Substitutions in a minibinder against a killer toxin Kp4 domain-containing protein

The starting design is a 64-residue minibinder that lays two helices against a killer toxin Kp4 domain-containing protein from leotiomyceta.

Target sequence: MRYSVLLVLAAGLLAEAATLDNCRGGLTYCGQGLLRKGNYYADIINSLSAAGQSTDQDHVNFSLFLCRGNDDVPFQRFCGAGRCVDGGAGRSDYCS

Starting design: QSPSSAENLRKNLRFVRRQIRRLKKKAAGGDPEILQEIKTYEMNKDYIKAIMAAKGVEDDDPDD

Computed backbone of the complex, before any changes:
Amino acid sequence: MRYSVLLVLAAGLLAEAATLDNCRGGLTYCGQGLLRKGNYYADIINSLSAAGQSTDQDHVNFSLFLCRGNDDVPFQRFCGAGRCVDGGAGRSDYCS
Amino acid sequence: QSPSSAENLRKNLRFVRRQIRRLKKKAAGGDPEILQEIKTYEMNKDYIKAIMAAKGVEDDDPDD
């Protein structure tokens, strides 16, 4: 038996460890929401820096990031302090 | 390590600590989703502290 069945059975424990960076591909997230959902701080900092953005608290929390995979969250835009809105389950977040 | 970068790390750490405190108050009812969110923020906190240690940035917030 290859590992395909084992991957399914271990998903309850290993998926939690492996999916701590578990944003949904194609959705856009506020940084604050990413921090709540997974271990995204480093990814956010790297994304902001790569886009030439500040890494201050407001940019970390209130910028929009596109989820492209587990740890690939390119910066989209800065919404402004307190102006990034959780769009709800299954929906992209947005600037207010 | 520029002074603005160090201050950003300290402010980000303080923010994450505040979220953990807020969630711990809500966790008095034992809600497993809230407990998982605390665990997630704790991991983000530890990563920020590791970056600060690697860059020689002092943690000056006594509110841990």

Both helices meet target Y41, which is surrounded by binder L9, N12, N44, I48 and I51. On the first helix, binder N8 hydrogen-bonds to target T55, and binder F15 rests against target Q32, Q57 and N61. The second helix follows the target from L35 to A42, across the loop at G38 and N39. The binder has a Y41 of its own, which lies against target L35 and R36.

All structures and binding effects here are computed estimates, and none has been tested in an experiment. Each round makes one or more substitutions in the binder and is compared with the running best, initially the starting design.

1. What happens when N8R and L9Y on the first helix are combined with N44Y on the second? Predicted binding is reduced, and the variant is set aside. Binder N8 originally contacts target T55 and D56, binder L9 touches target Y41, and binder N44 hydrogen-bonds to the target backbone at L35, G38, Y40 and Y41. The variant cannot be placed reliably. A bulky tyrosine probably cannot reproduce the asparagine's backbone bonds, although any of the three changes could contribute.

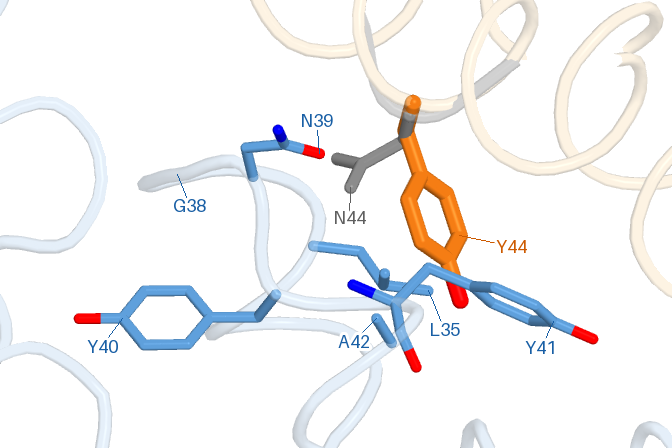
Binder N44Y is shown near target L35, G38, Y40 and Y41, with the old side chain gray, the new one orange and target residues blue. These views use one predicted model apiece and draw its polar contacts as dashes; a bond that most other predictions lack is treated as absent in the text.

2. How does T40N, on the second helix, fare? Predicted binding is essentially unchanged, so the starting design stays. Threonine touches target G38, whereas asparagine lies along target R36, K37 and G38 and hydrogen-bonds to the backbone of the first two. Meanwhile, binder N12 loses its bond to the backbone of target Q57, which may offset the gain.

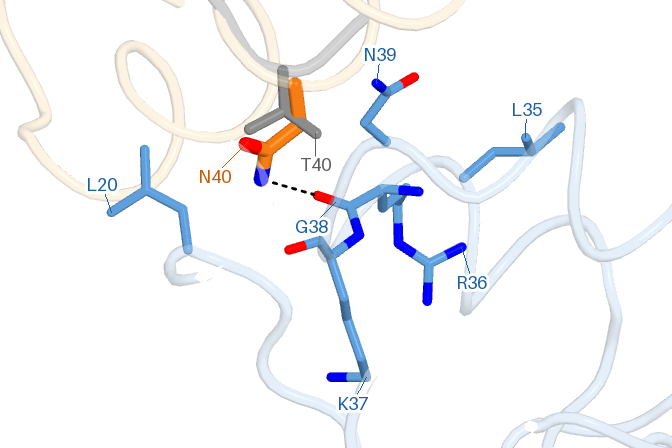
Binder T40N is shown beside target R36, K37 and G38.

3. What do K11R, E37Q and N44M do together? Computed binding goes down, and none is kept. In the running best, binder K11 only grazes target Q57, while binder E37 forms a salt bridge with target R36. Glutamine lacks the charge for that bridge, and methionine lacks the amide that links binder N44 to the target backbone. Either loss could explain why no dependable binding arrangement emerges.

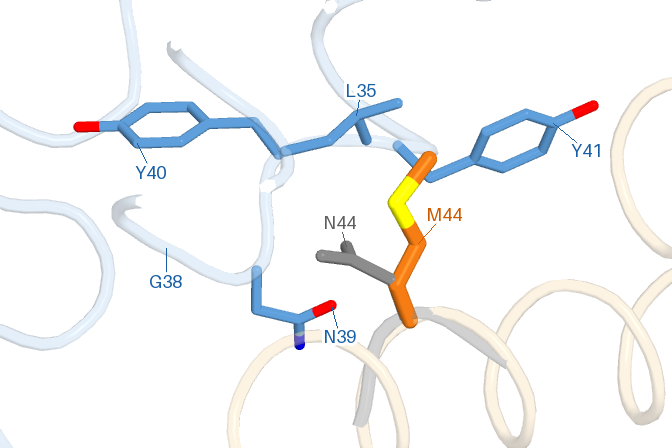
Binder N44M appears among target L35, G38, N39, Y40 and Y41.

4. Does N12M, on the first helix, help or hurt? It is expected to hurt and is not adopted in this round. Binder N12 hydrogen-bonds to target Y41 and to the backbone of target T55 and Q57. Methionine cannot replace those bonds and apparently does not make up for them in this sequence, though the variant's placement is too uncertain to show its contacts.

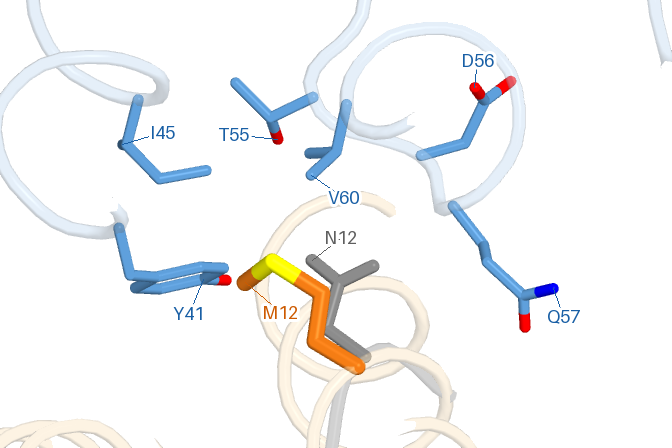
Binder N12M is drawn with target Y41, T55, Q57 and V60.

5. What follows from combining F15N, Q36F and I48V? The variant is less likely to bind, by the model, and is dropped. Binder F15 gives up the ring that covers target Q32, Q57 and N61, and binder I48 is shortened where it meets target Y41. Binder Q36 has no lasting contact to lose. Less nonpolar contact is a plausible cause, but the changes are not separated and the modelled complex is unreliable.

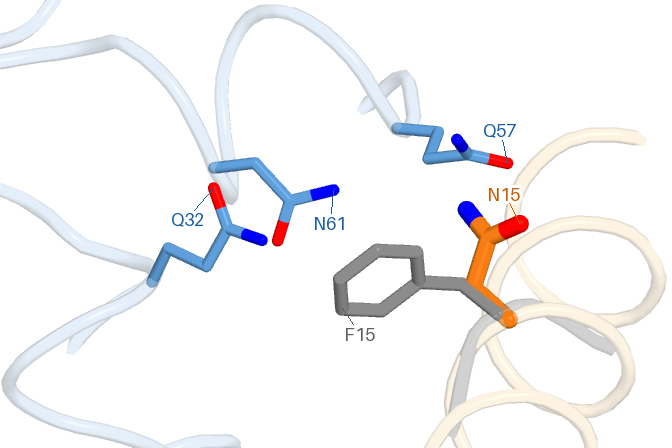
Binder F15N is seen with target Q32, Q57 and N61.

6. What is the effect of E37W, on the second helix? The modelled interface deteriorates, so glutamate stays. Binder E37 lies against target R36 and pairs with its positive charge. Tryptophan is neutral and much larger, and the model finds no convincing position for the variant. The lost charge, the added bulk or both may be responsible.

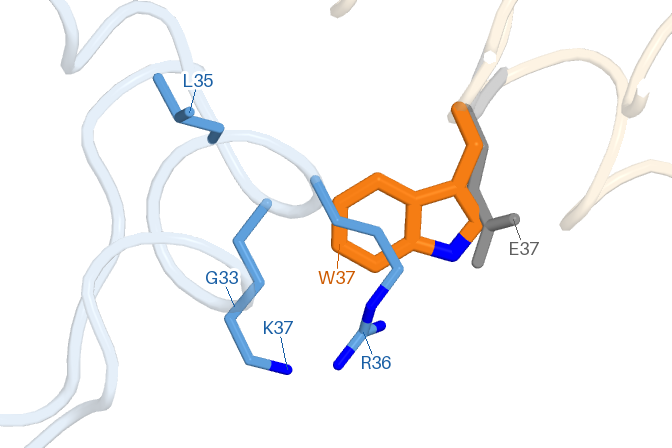
Binder E37W is shown near target L35, R36 and K37.

7. How does the design respond to F15T, E37Q and Y41W? Predicted binding falls, leaving the starting design in place. Binder E37 and Y41 both lean on target R36, and these changes neutralize one and enlarge the other, while F15T removes the ring beside target Q57 and N61. Both patches may suffer, but the new contacts cannot be assigned with confidence.

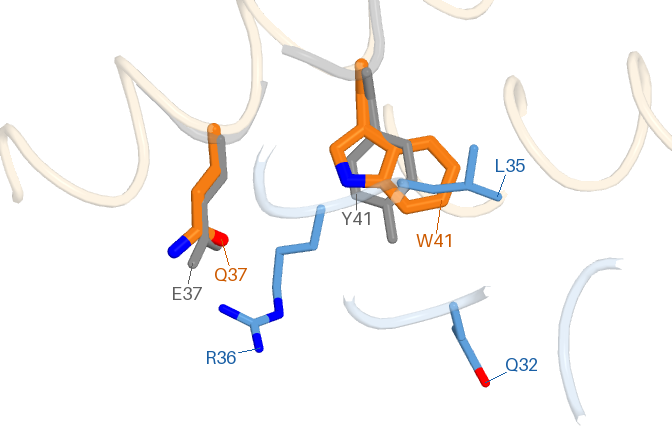
Binder Y41W and E37Q appear with target Q32, L35 and R36.

8. What does K55L, late in the second helix, do by itself? Computed binding drops, and the running best is unchanged. Binder K55 makes no persistent contact with the target, yet with the uncharged leucine the binder has no well-defined placement. The contacts do not explain this result.

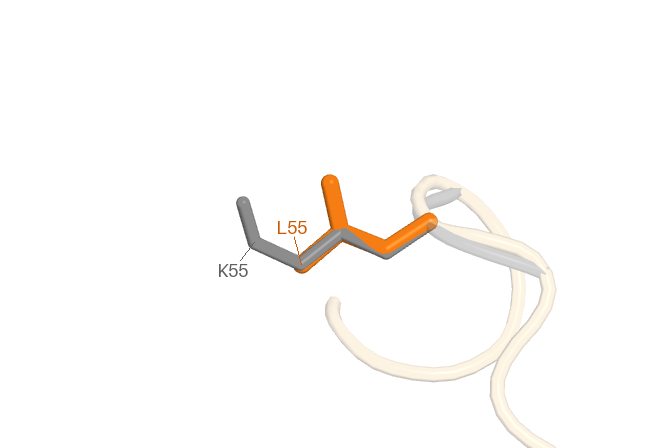
Binder K55L is shown with no target residue close enough to be drawn.

9. What comes of making S5E, N12M and K55L at once? Predicted binding is improved, and this variant becomes the running best. Binder M12 trades the asparagine's hydrogen bonds for contact with target Y41, Q57 and V60, where a flexible nonpolar chain plausibly suits the ring and the valine. Binder E37 stops nestling against target R36, and binder positions 5 and 55 have no stable target contact before or after. Since N12M and K55L are each predicted to hurt alone, the benefit appears to depend on the combination.

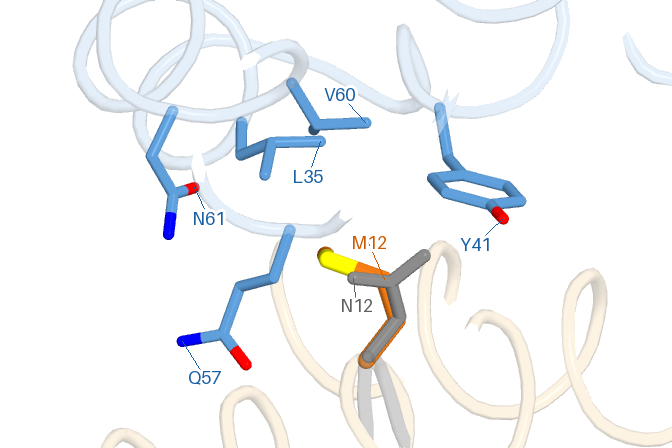
Binder N12M is shown among target L35, Y41, Q57, V60 and N61.

10. With those three carried forward, what does M12L do? Computed binding goes down sharply, so methionine is retained. Binder M12 reaches target Y41, Q57 and V60, but the leucine variant has no trustworthy fit. Both side chains are nonpolar, which suggests that this site depends on a reach and flexibility that the shorter, branched leucine lacks.

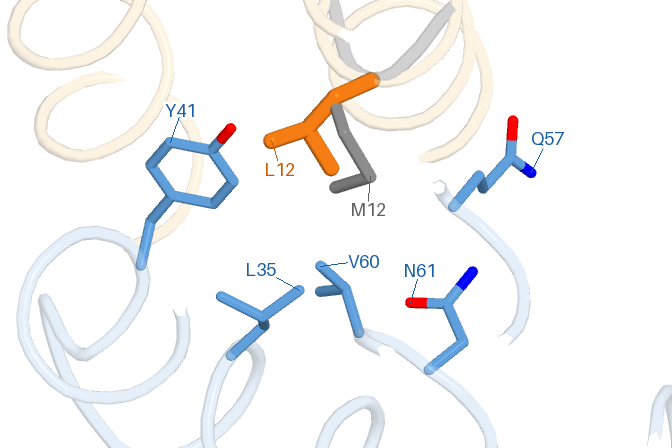
Binder M12L is drawn beside target Y41, Q57 and V60.

11. What happens when E5S restores the original serine near the binder's N-terminus? The design is far less likely to bind, by the model, and E5 stays. The glutamate has no consistent target partner, yet without it the binder's position becomes uncertain. This isolates E5 as important to the running best. An effect on overall charge or helix stability is possible, but the contacts offer no explanation.

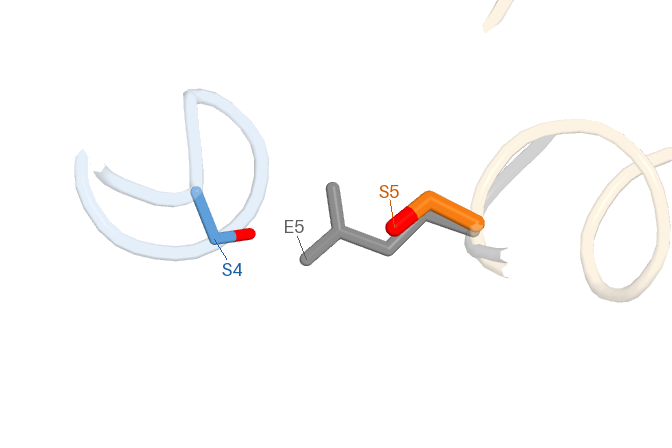
Binder E5S is shown with target S4.

12. How does T40N fare in the present running best? The modelled interface improves greatly, and the substitution is carried forward. Where threonine touches target G38, asparagine spans target R36 to G38 and hydrogen-bonds to the backbone of R36 and K37. Binder E37 also settles back against target R36. The amide seems well suited to the exposed backbone at the end of this target helix. The same bonds form in round 2, but here no contact is lost elsewhere, which may explain the difference.

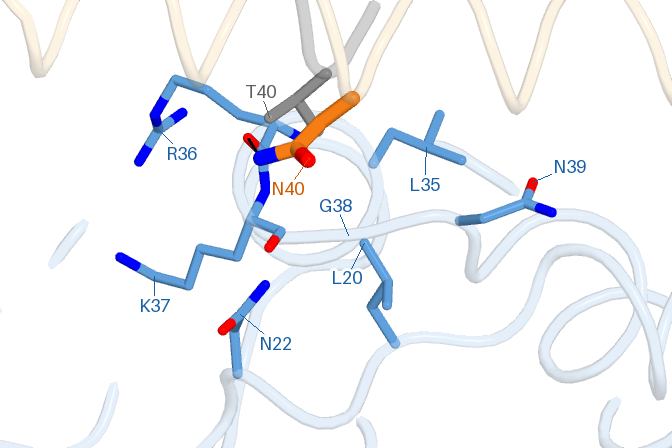
Binder T40N appears alongside target R36, K37, G38 and N39.

13. What does Y47F, on the second helix, change? Predicted binding stays about level, and the running best stands. Binder Y47 rests on target L14, Y41 and A42, and phenylalanine keeps the last two while exchanging L14 for target A10. The tyrosine hydroxyl therefore seems to contribute little.

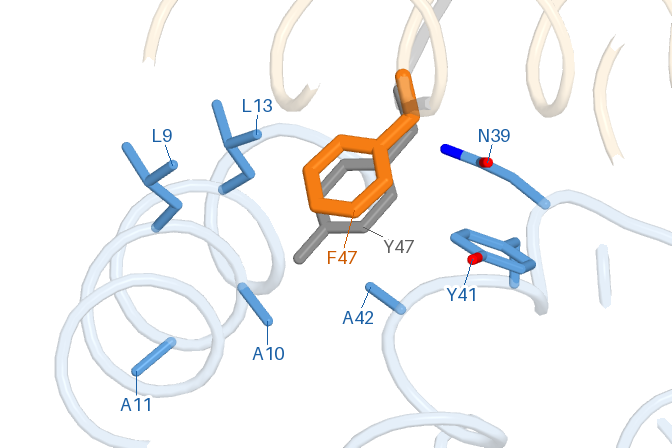
Binder Y47F is seen near target A10, Y41 and A42.

14. And what about Y47S at the same position? Computed binding goes up, making this the running best. Serine gives up the ring's contacts with target L14, Y41 and A42 and hydrogen-bonds to target N39. Elsewhere, binder F15 gains contact with target Q57, and binder N44 with target L35. A small polar side chain may engage the loop while letting both helices seat more closely.

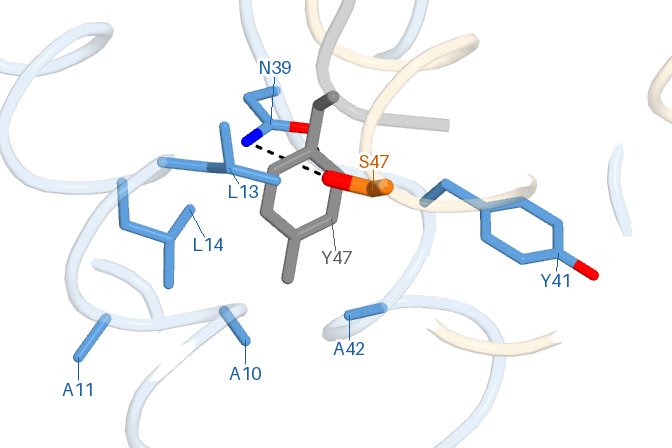
Binder Y47S is shown with target L14, N39, Y41 and A42.

15. What is the combined effect of M12N, M43K and I51L? Together they are expected to hurt, and none is adopted. The binder shifts, with N12 hydrogen-bonding to target Y41 and the T55 backbone but lacking methionine's contacts with target Q57 and V60. Binder N8 gains a bond to target T55, binder K43 touches target N39 as methionine does, and binder L51 only brushes target Y41. The added hydrogen bonds may not repay the lost packing, though no single substitution can be blamed.

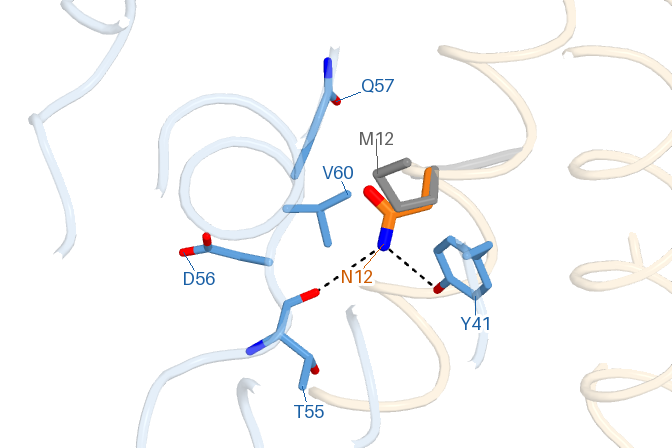
Binder M12N is drawn with target Y41, T55, Q57 and V60.

16. How does I51D, on the second helix, affect the design? Predicted binding is greatly reduced, and isoleucine remains. Binder I51 lies against target Y41, whereas aspartate forms a salt bridge with target R77 in a different binding arrangement. A charge is probably unwelcome beside the aromatic ring, and a new salt bridge need not compensate for disturbing the original fit.

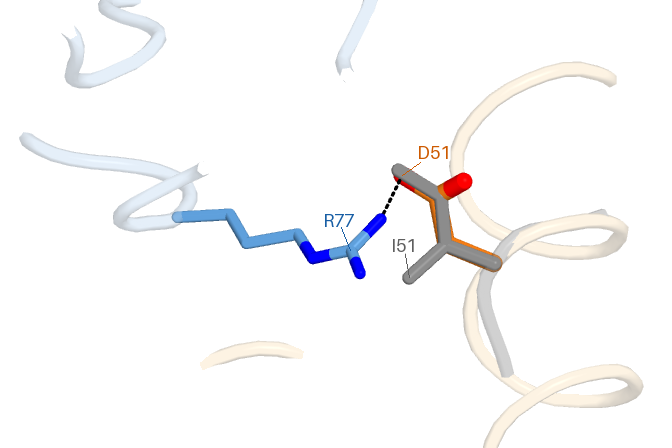
Binder I51D is shown with target R77.

17. What results from K11Q, on the first helix? Computed binding hardly moves, so lysine is kept. Both side chains make only glancing contact with target Q57, which suggests that the charge at this peripheral position matters little.

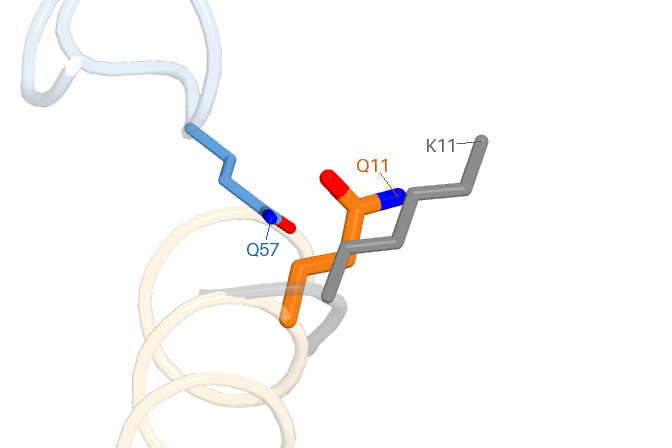
Binder K11Q appears near target Q57.

18. Where does I51A leave the design? It is about as likely to bind, by the model, and the running best is retained. Alanine loses isoleucine's contact with target Y41, and binder F15 loses target Q57, but binder S47 now touches target Y41 and may compensate. Set beside round 16, this suggests that aspartate's charge matters more than the loss of isoleucine's bulk.

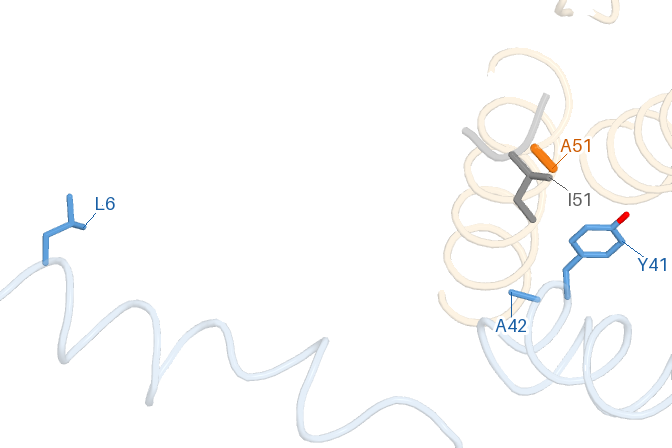
Binder I51A is seen with target L6, Y41 and A42.

19. What happens with F15L, N40V and D46F together? The modelled interface deteriorates, and the set is not kept. Binder L15 holds on to target Q57 but loses N61. Binder V40 still touches target R36, K37 and G38 but cannot hydrogen-bond to their backbone, and binder Y41 parts from target L35. Binder position 46 has no regular target contact in either form. The lost backbone bonds are a plausible cause, though their effect is not isolated here.

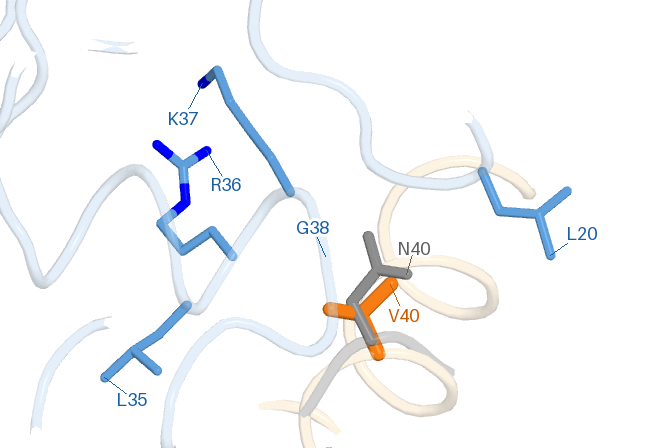
Binder N40V is shown beside target L35, R36, K37 and G38.

The best design overall is the variant from round 14. It carries S5E, N12M, T40N, Y47S and K55L, its interface is modelled with confidence, and its predicted binding is far better than that of the starting design.

Final design: QSPSEAENLRKMLRFVRRQIRRLKKKAAGGDPEILQEIKNYEMNKDSIKAIMAALGVEDDDPDD

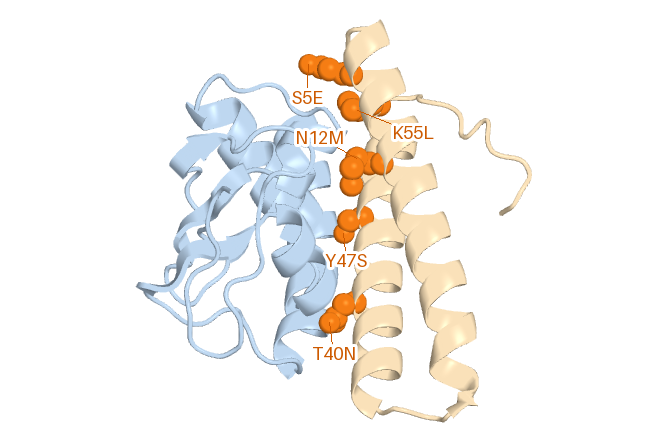
The whole final complex is shown with the target pale blue, the binder pale orange and the side chains that differ from the start as orange spheres.

Against this target, the predictions favor a binder that pairs backbone hydrogen bonds with nonpolar packing. On the second helix, they favor asparagines at binder positions 40 and 44, whose amides bond to the target backbone between L35 and Y41, and a small polar serine at 47 to reach target N39. Binder E37 and Y41 lie against target R36, and binder M43 against target N39. Support for N40 and S47 comes from single substitutions, although N40 is predicted to help only in the sequence that already has E5, M12 and L55. Support for N44 rests on its contacts and on variants with several changes.

Around target Y41, the predictions favor the nonpolar group of binder L9, M12, I48 and I51, with an aromatic F15 nearby on target Q57 and N61. Methionine at 12 also reaches target V60, but it is favored only in company with E5 and L55, and the glutamate matters despite having no lasting target contact. There is some freedom at binder position 11, which accepts glutamine, and at 51, which accepts alanine.

The predictions argue against leucine at binder position 12, tryptophan at 37, a negative charge at 51, and a return to serine at 5 once M12 and L55 are present. Every combination that replaces binder F15 or N44 also lowers predicted binding, so the safer choice is to keep that ring and that amide.